Designing a nanobody against a DUF1653 domain

The site on this target, a DUF1653 domain-containing protein from a Candidatus Saccharibacteria bacterium, poses a mixed chemical problem. Aromatic and aliphatic side chains lie among arginines and exposed backbone, so a binder has to cover nonpolar surface while finding partners for the polar groups it takes out of water. Nothing here is measured: structures and outcomes alike are computed predictions.

Target sequence: MNENPSYVECRERLFRAGRAVPVGSVWRHYKGSLYLIEGINLDSTAFEPRIGYRPTEQRGVSFSRLMSEWFEVIPLESGRSVPRYIPADKPYSS

Starting nanobody (VHH): QVQLQESGGGLVQAGGSLRLSCAASGSISSDNRMGWYRQAPGKQREFVAISYRGSTSYAGSVKGRFTISRDNAKNTVYLQMNSLEPEDTAVYYCNVNLGRDTYWGQGTQVTVSA

Structure prediction before any mutation:
Amino acid sequence: MNENPSYVECRERLFRAGRAVPVGSVWRHYKGSLYLIEGINLDSTAFEPRIGYRPTEQRGVSFSRLMSEWFEVIPLESGRSVPRYIPADKPYSS
Amino acid sequence: QVQLQESGGGLVQAGGSLRLSCAASGSISSDNRMGWYRQAPGKQREFVAISYRGSTSYAGSVKGRFTISRDNAKNTVYLQMNSLEPEDTAVYYCNVNLGRDTYWGQGTQVTVSA
Repeated sequence: MNENPSYVECRERLFRAGRAVPVGSVWRHYKGSLYLIEGINLDSTAFEPRIGYRPTEQRGVSFSRLMSEWFEVIPLESGRSVPRYIPADKPYSS
Repeated sequence: QVQLQESGGGLVQAGGSLRLSCAASGSISSDNRMGWYRQAPGKQREFVAISYRGSTSYAGSVKGRFTISRDNAKNTVYLQMNSLEPEDTAVYYCNVNLGRDTYWGQGTQVTVSA
């Protein structure tokens, strides 16, 4: 019961996450696909930010991923490691 | 092209504290994701903490006990580890991402005795 973060701390976590992964920004998955950031929420069990996103080319589909998983480094078969997502350098255009 | 040097590991009793440091060669900014991973004997390397653009994130098992911080002027990331438990025993690795490239340090051993 006393282990849940305060409302002030929840807001701070959301503000910091939004600065790192801005809503409306586009990110590239390591396999090449582009994703639009639609929103950030706190996971109601862990109180960790979750990144809400969709493929840039697919409206009507929405996914979420914990912020720790969003930033995860992926080992490739080659032995190299790469970030799962990196920021794309331009906004999505249709 | 980026080399990472961890330091600050050692042997500590349960309930104790350690502070790890990871110095990077070359110029690193807040736009370069830096983090800590750990690997215990017989286990896969696991995420511990990350710092990126002023945001931090932690593995659930260390949240509230560990704090990541950065000194960009020194190209260094730190991990303050408090209330250490025997289960925190592992080799701790720092990493940094420069674009699509990930660079790892050689690791520093942390051993927590009961």

Numbering is sequential along each chain and follows no antibody scheme. In the starting model, binder R33, I50 and Y52 gather around target F71, CDR2 reaches the helix carrying target R16 and A20, and CDR3 lies along the strand around target S81 and P83. Each step is compared with the reference, the best design so far, which is initially the starting nanobody.

Y52S with T102P in the binder is expected to lower affinity for the target sharply. In the reference, Y52 in CDR2 rests against target A20, W27 and F71, and T102 in CDR3 hydrogen-bonds to the backbone of target S81. The variant cannot be placed reliably. Serine removes a broad packing surface and proline cannot donate a hydrogen bond, so either could be responsible. Neither is kept.

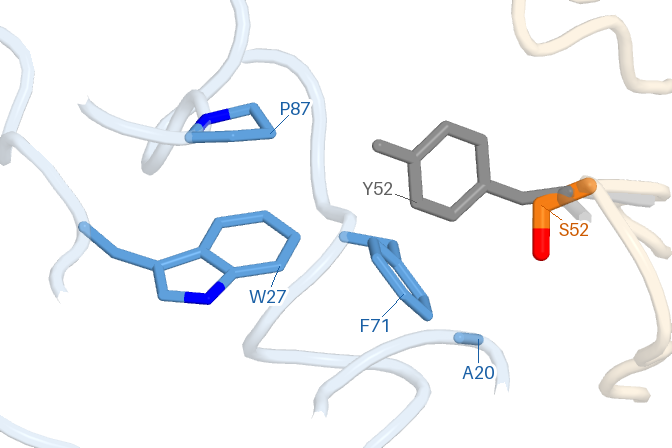
Y52S, laid onto the reference pose near target A20, W27, F71 and P87, with the old side chain gray, the new one orange and target residues blue. The close-ups each come from a single predicted structure, whose polar contacts are dashed; the text counts only contacts that most of the models share.

N97V versus the reference: predicted binding is stronger. This CDR3 residue lies against target P83 both before and after the mutation. The likely gain is a better chemical match, since valine offers the proline ring a hydrocarbon surface, whereas the amide of asparagine is costly to remove from water. N97V enters the reference.

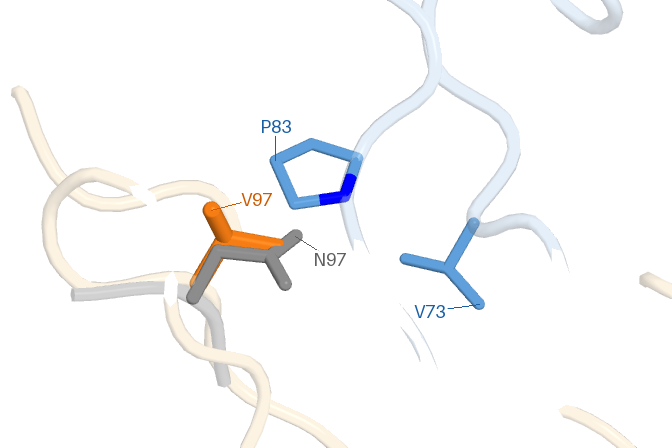
N97V beside target V73 and P83.

The complex with the binder bearing G99L is likely far looser than with the reference. G99 in CDR3 only grazes target P83 and I86, and with leucine no dependable binding mode emerges. Such slight contacts do not explain the loss, though the loop may need a backbone shape that leucine adopts poorly. Glycine stays.

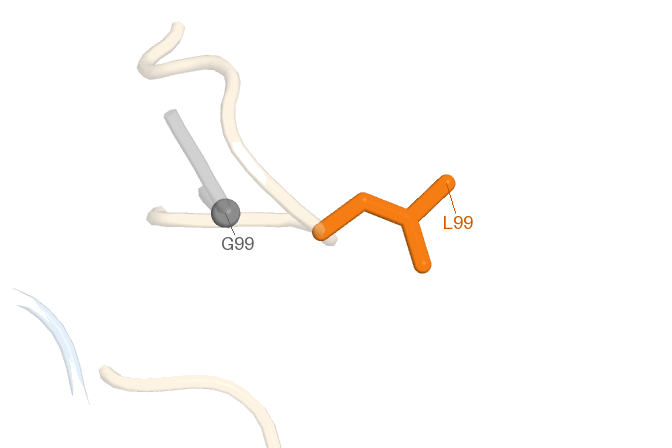
G99L, with no target residue close enough to be drawn.

D101F is expected to lower affinity. D101 in CDR3 forms a salt bridge with target R80, while the phenylalanine finds no lasting partner. A hydrogen bond from binder K63 to the backbone of target A46 also disappears. Giving up a charge pair with no packing in return is the probable cost, and D101 is retained.

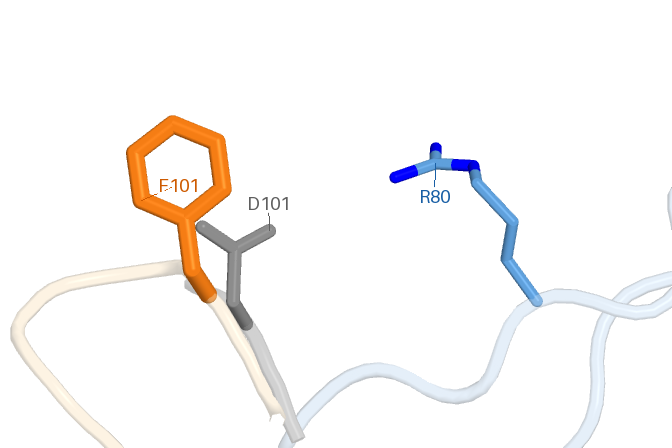
D101F beside target R80.

S55G with V97N versus the reference: much weaker predicted binding. S55 in CDR2 sits against target R16 and binder V97 against target P83, but the variant's position on the target is uncertain. V97N undoes the earlier gain, and glycine may also make CDR2 more flexible. This step does not separate the effects, and both mutations are dropped.

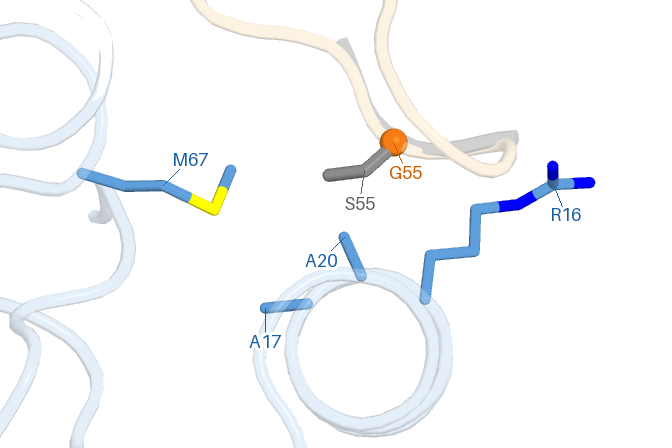
S55G, laid onto the reference pose, with target R16, A17, A20 and M67.

With S57H and T102N, the complex is likely far tighter than with the reference. In CDR2, S57 touches target S68, whereas the larger histidine meets target M67. In CDR3, N102 keeps the hydrogen bond that threonine makes to the backbone of target S81, but its packing moves from target V73 and S81 to P83.

The whole binder shifts as well. Its framework residue Y37 moves its hydrogen bond from the backbone of target V73 to that of F71 and now touches target E72, while binder Q44 reaches target P75. The bonds from binder R33 and K63 to the backbone of target Y85 and A46, respectively, are lost. The benefit may come from this new seating and cannot be assigned to either mutation alone. Both are carried forward.

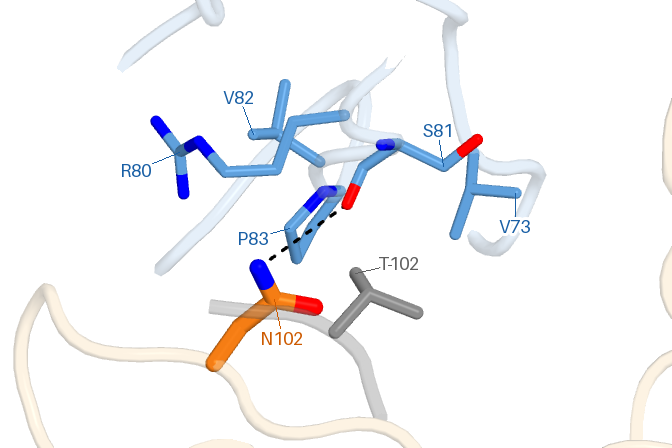
T102N with target V73, R80, S81, V82 and P83.

S55E is expected to lower affinity greatly. Binder S55 now hydrogen-bonds to the backbone of target R16, and the glutamate variant has no well-defined placement. An acid might seem suited to an arginine-rich helix, but a close approach to its backbone probably leaves little room for a long, charged side chain. Serine remains.

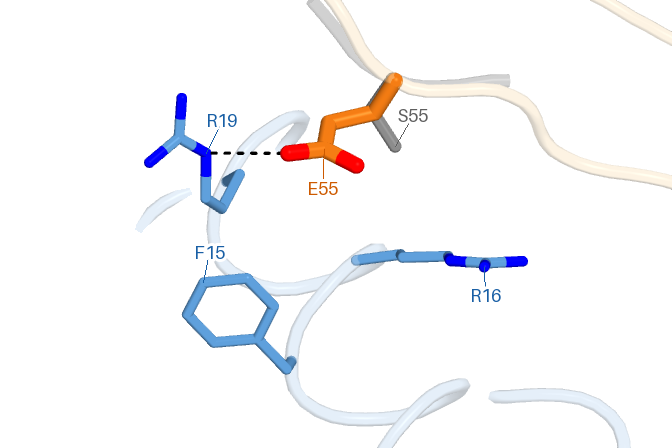
S55E near target F15, R16 and R19.

I50W with A59Q versus the reference: far weaker in the prediction. In CDR2, I50 presses against target F71, while A59 has no consistent contact. No reliable complex is obtained. Crowding of F71 by the bulky indole is the more plausible cause, although A59Q is not tested alone. The reference is unchanged.

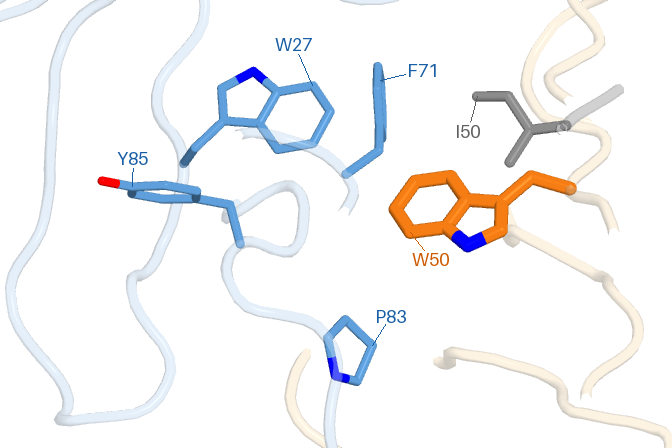
I50W with target W27, F71, P83 and Y85.

The complex bearing binder R33A and S55A is likely much looser. R33 in CDR1 lies against target F71 and hydrogen-bonds to its backbone, and binder S55 bonds to the backbone of target R16. Alanine has neither the reach of arginine nor the hydroxyl of serine, which may be why the variant finds no settled position. Both mutations are discarded.

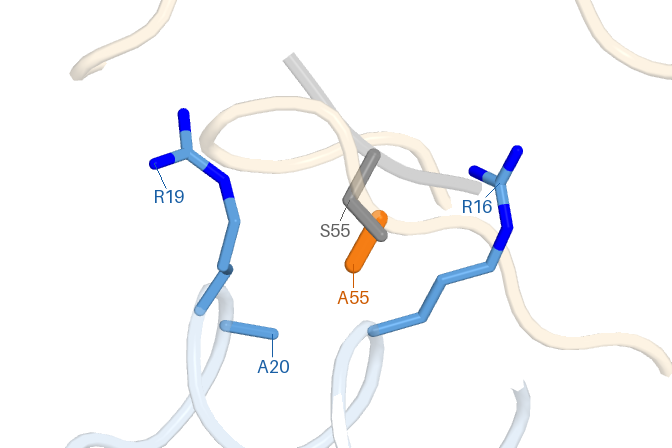
S55A beside target R16, R19 and A20.

R33G with R53K is expected to reduce affinity severely. Glycine removes the binder side chain that covers part of target F71. R53 in CDR2 lies along target R19 and A20 and hydrogen-bonds to the A20 backbone; lysine keeps its charge but lacks the flat guanidinium group. The modelled complex is too uncertain to show which change matters more, and neither is adopted.

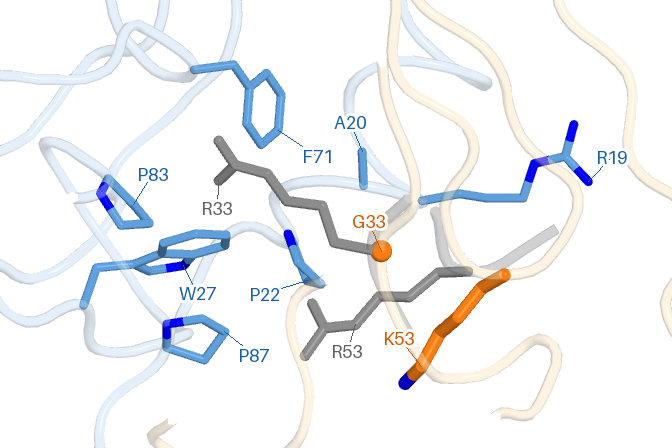
R53K and R33G, laid onto the reference pose, with target residues including R19, A20, W27 and F71.

Y52T with G99R versus the reference: weaker predicted binding. Binder T52 still touches target A20 but no longer reaches W27 or F71, and binder R99 only brushes target I86 and D89. Elsewhere, binder R53 moves its hydrogen bond from the backbone of target A20 to that of R19, and binder V97 gains contact with target I86. Uncovering the target's aromatic residues is a reasonable explanation, though G99R may contribute. The pair is set aside.

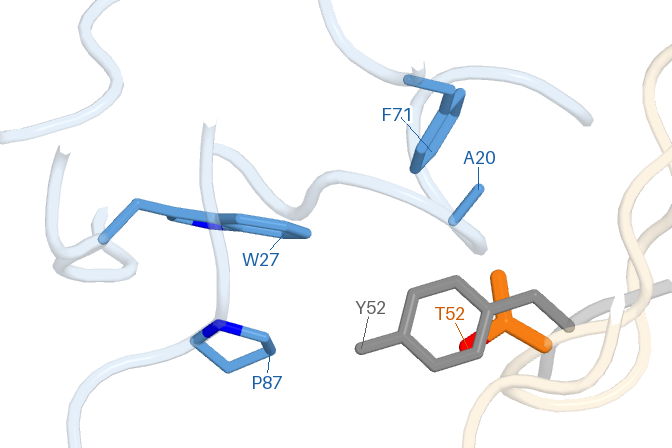
Y52T with target A20, W27, F71 and P87.

With R53L, the complex is likely far looser than with the reference. The arginine provides packing against target R19 and A20 and a hydrogen bond to the A20 backbone, and without it the binder is not docked convincingly. Leucine is shorter and its side chain cannot donate a hydrogen bond, which suggests that nonpolar contact alone is insufficient here. R53 stays.

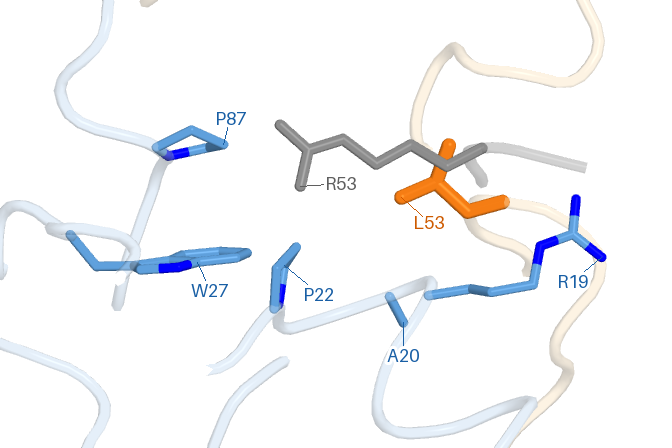
R53L near target R19, A20, P22, W27 and P87.

R33N is expected to lower affinity steeply, and the variant has no trustworthy binding geometry. Asparagine can donate hydrogen bonds, but it is probably too short both to lie across target F71 and to reach its backbone as arginine does. This single mutation shows that binder R33 matters to the prediction on its own, which the earlier pairs leave open. The arginine is kept.

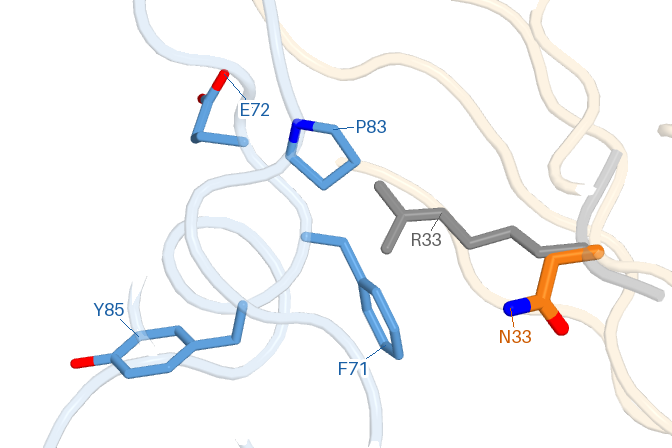
R33N, laid onto the reference pose, with target F71, E72, P83 and Y85.

I50P with G54S versus the reference: much weaker computed binding. Binder I50 contacts target F71, binder G54 only skims target R19, and the variant's placement is unresolved. Proline could disturb the strand leading into the CDR2 turn, while serine could strain a turn suited to glycine. Either might displace the loop, and neither is kept.

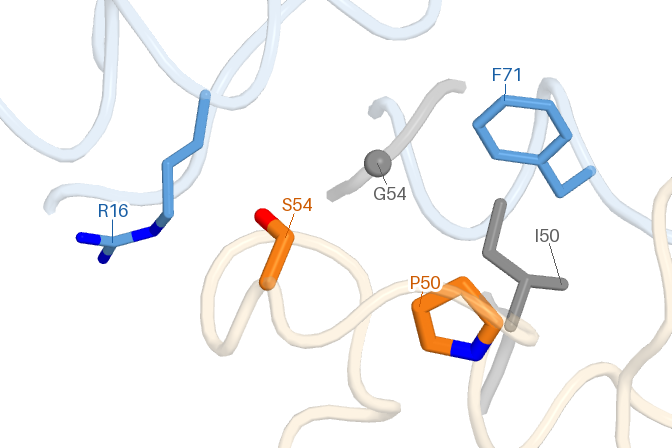
G54S and I50P, laid onto the reference pose, with target R16 and F71.

The complex with the binder bearing N102Q is likely much looser. N102 hydrogen-bonds to the backbone of target S81 and rests against target P83, whereas glutamine yields no clear arrangement. The same amide is now one methylene farther out, so the fit along this strand appears sensitive to length. N102 remains.

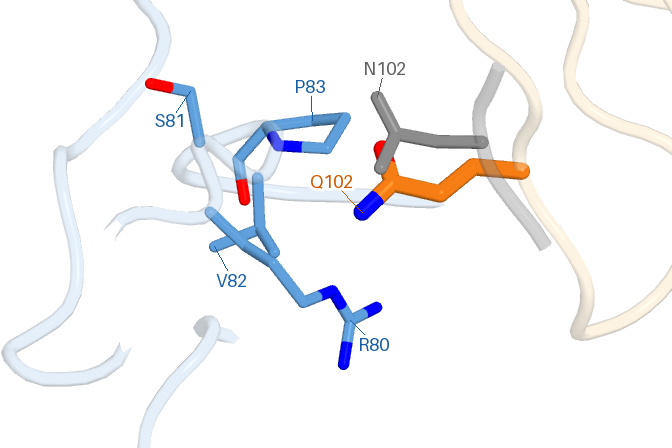
N102Q beside target R80, S81, V82 and P83.

Y52M with R100Y is expected to raise affinity. Binder M52 keeps contact with target W27 and F71, gives up A20 and reaches P87. In CDR3, Y100 lies against target I86 as the arginine does, but no longer puts a positive charge near target R28. Binder R33 also gains contact with target P83 and recovers its bond to the backbone of target Y85, and binder H57 gains a hydrogen bond to target E48. A flexible nonpolar side chain and relief of charge repulsion could both help, though this step cannot apportion the credit. Both mutations join the reference.

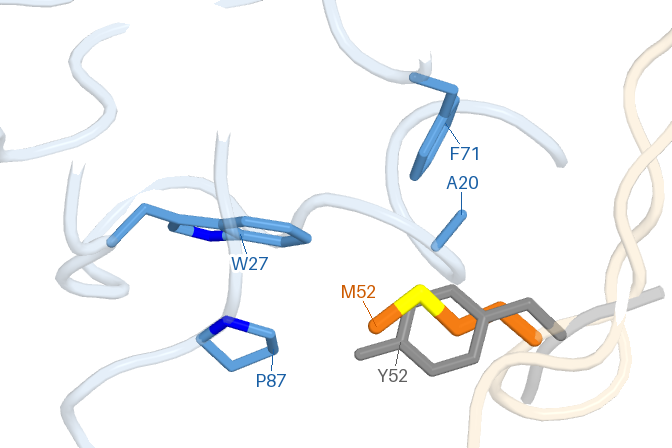
Y52M with target A20, W27, F71 and P87.

T56N with N102T versus the reference: predicted binding is weaker. T56 in CDR2 makes marginal contact with target R16, and asparagine makes none that persists. Binder position 102 touches target P83 with either side chain. The clearest loss is at binder H57, which no longer bonds to or rests against target E48. T56N may disturb its neighbour, or N102T may alter how the binder sits. Neither is carried forward.

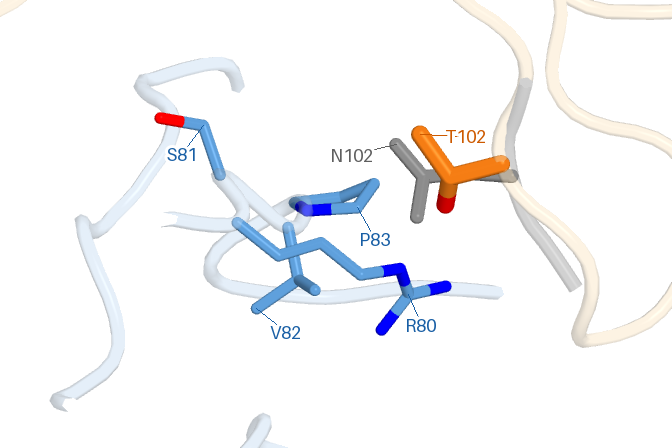
N102T beside target R80, S81, V82 and P83.

With M52Y, the complex is likely far looser than with the reference. Binder M52 fits against target W27, F71 and P87, and restoring tyrosine leaves the binder without a credible placement. Methionine therefore matters to the prediction when Y100 is present, even though tyrosine is accommodated in earlier designs carrying R100. The positions appear to be coupled in a way the contacts do not explain. M52 stays.

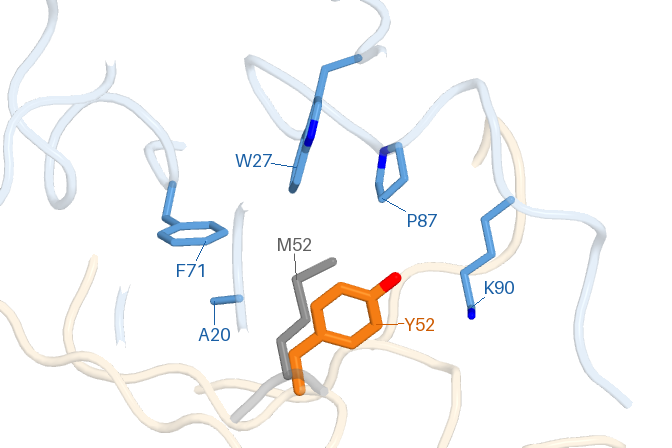
M52Y, laid onto the reference pose, with target A20, W27, F71, P87 and K90.

The best design overall carries Y52M, S57H, N97V, R100Y and T102N. Its interface is modelled with confidence, and it is predicted to bind far better than the starting nanobody.

Final sequence: QVQLQESGGGLVQAGGSLRLSCAASGSISSDNRMGWYRQAPGKQREFVAISMRGSTHYAGSVKGRFTISRDNAKNTVYLQMNSLEPEDTAVYYCNVVLGYDNYWGQGTQVTVSA

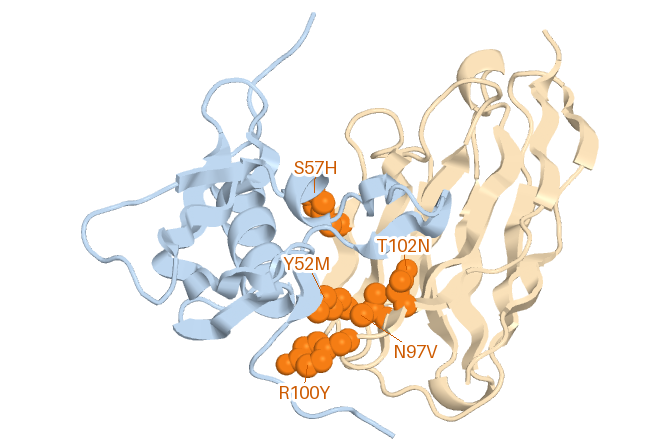
The whole final complex, with the target pale blue, the binder pale orange and the side chains that differ from the start as orange spheres.

The predictions favor a binder that surrounds target F71 with nonpolar contact and hydrogen-bonds to the exposed backbone nearby. Binder R33 does both, I50 adds compact aliphatic packing, and M52 spans target W27, F71 and P87. Framework residues Y37, R45, F47 and W104 extend the interface around target F71 and V73, although no step tests them. Toward the target's helices, the favored CDR2 has arginine at 53 and a small serine at 55 for the backbone of target A20 and R16, and histidine at 57 between target M67 and E48. The favored CDR3 has nonpolar valine at 97, glycine at 99, uncharged tyrosine at 100 against target I86 (together with M52), an acid at 101, which pairs with target R80 in the early models, and a short amide at 102 against target P83.

The predictions disfavor shorter replacements for binder R33 or R53, glutamate at 55, leucine at 99, phenylalanine at 101, a longer amide at 102, and tyrosine at 52 alongside Y100. Small polar residues at 52 and tryptophan or proline at 50 also look best avoided, though that evidence comes only from paired mutations.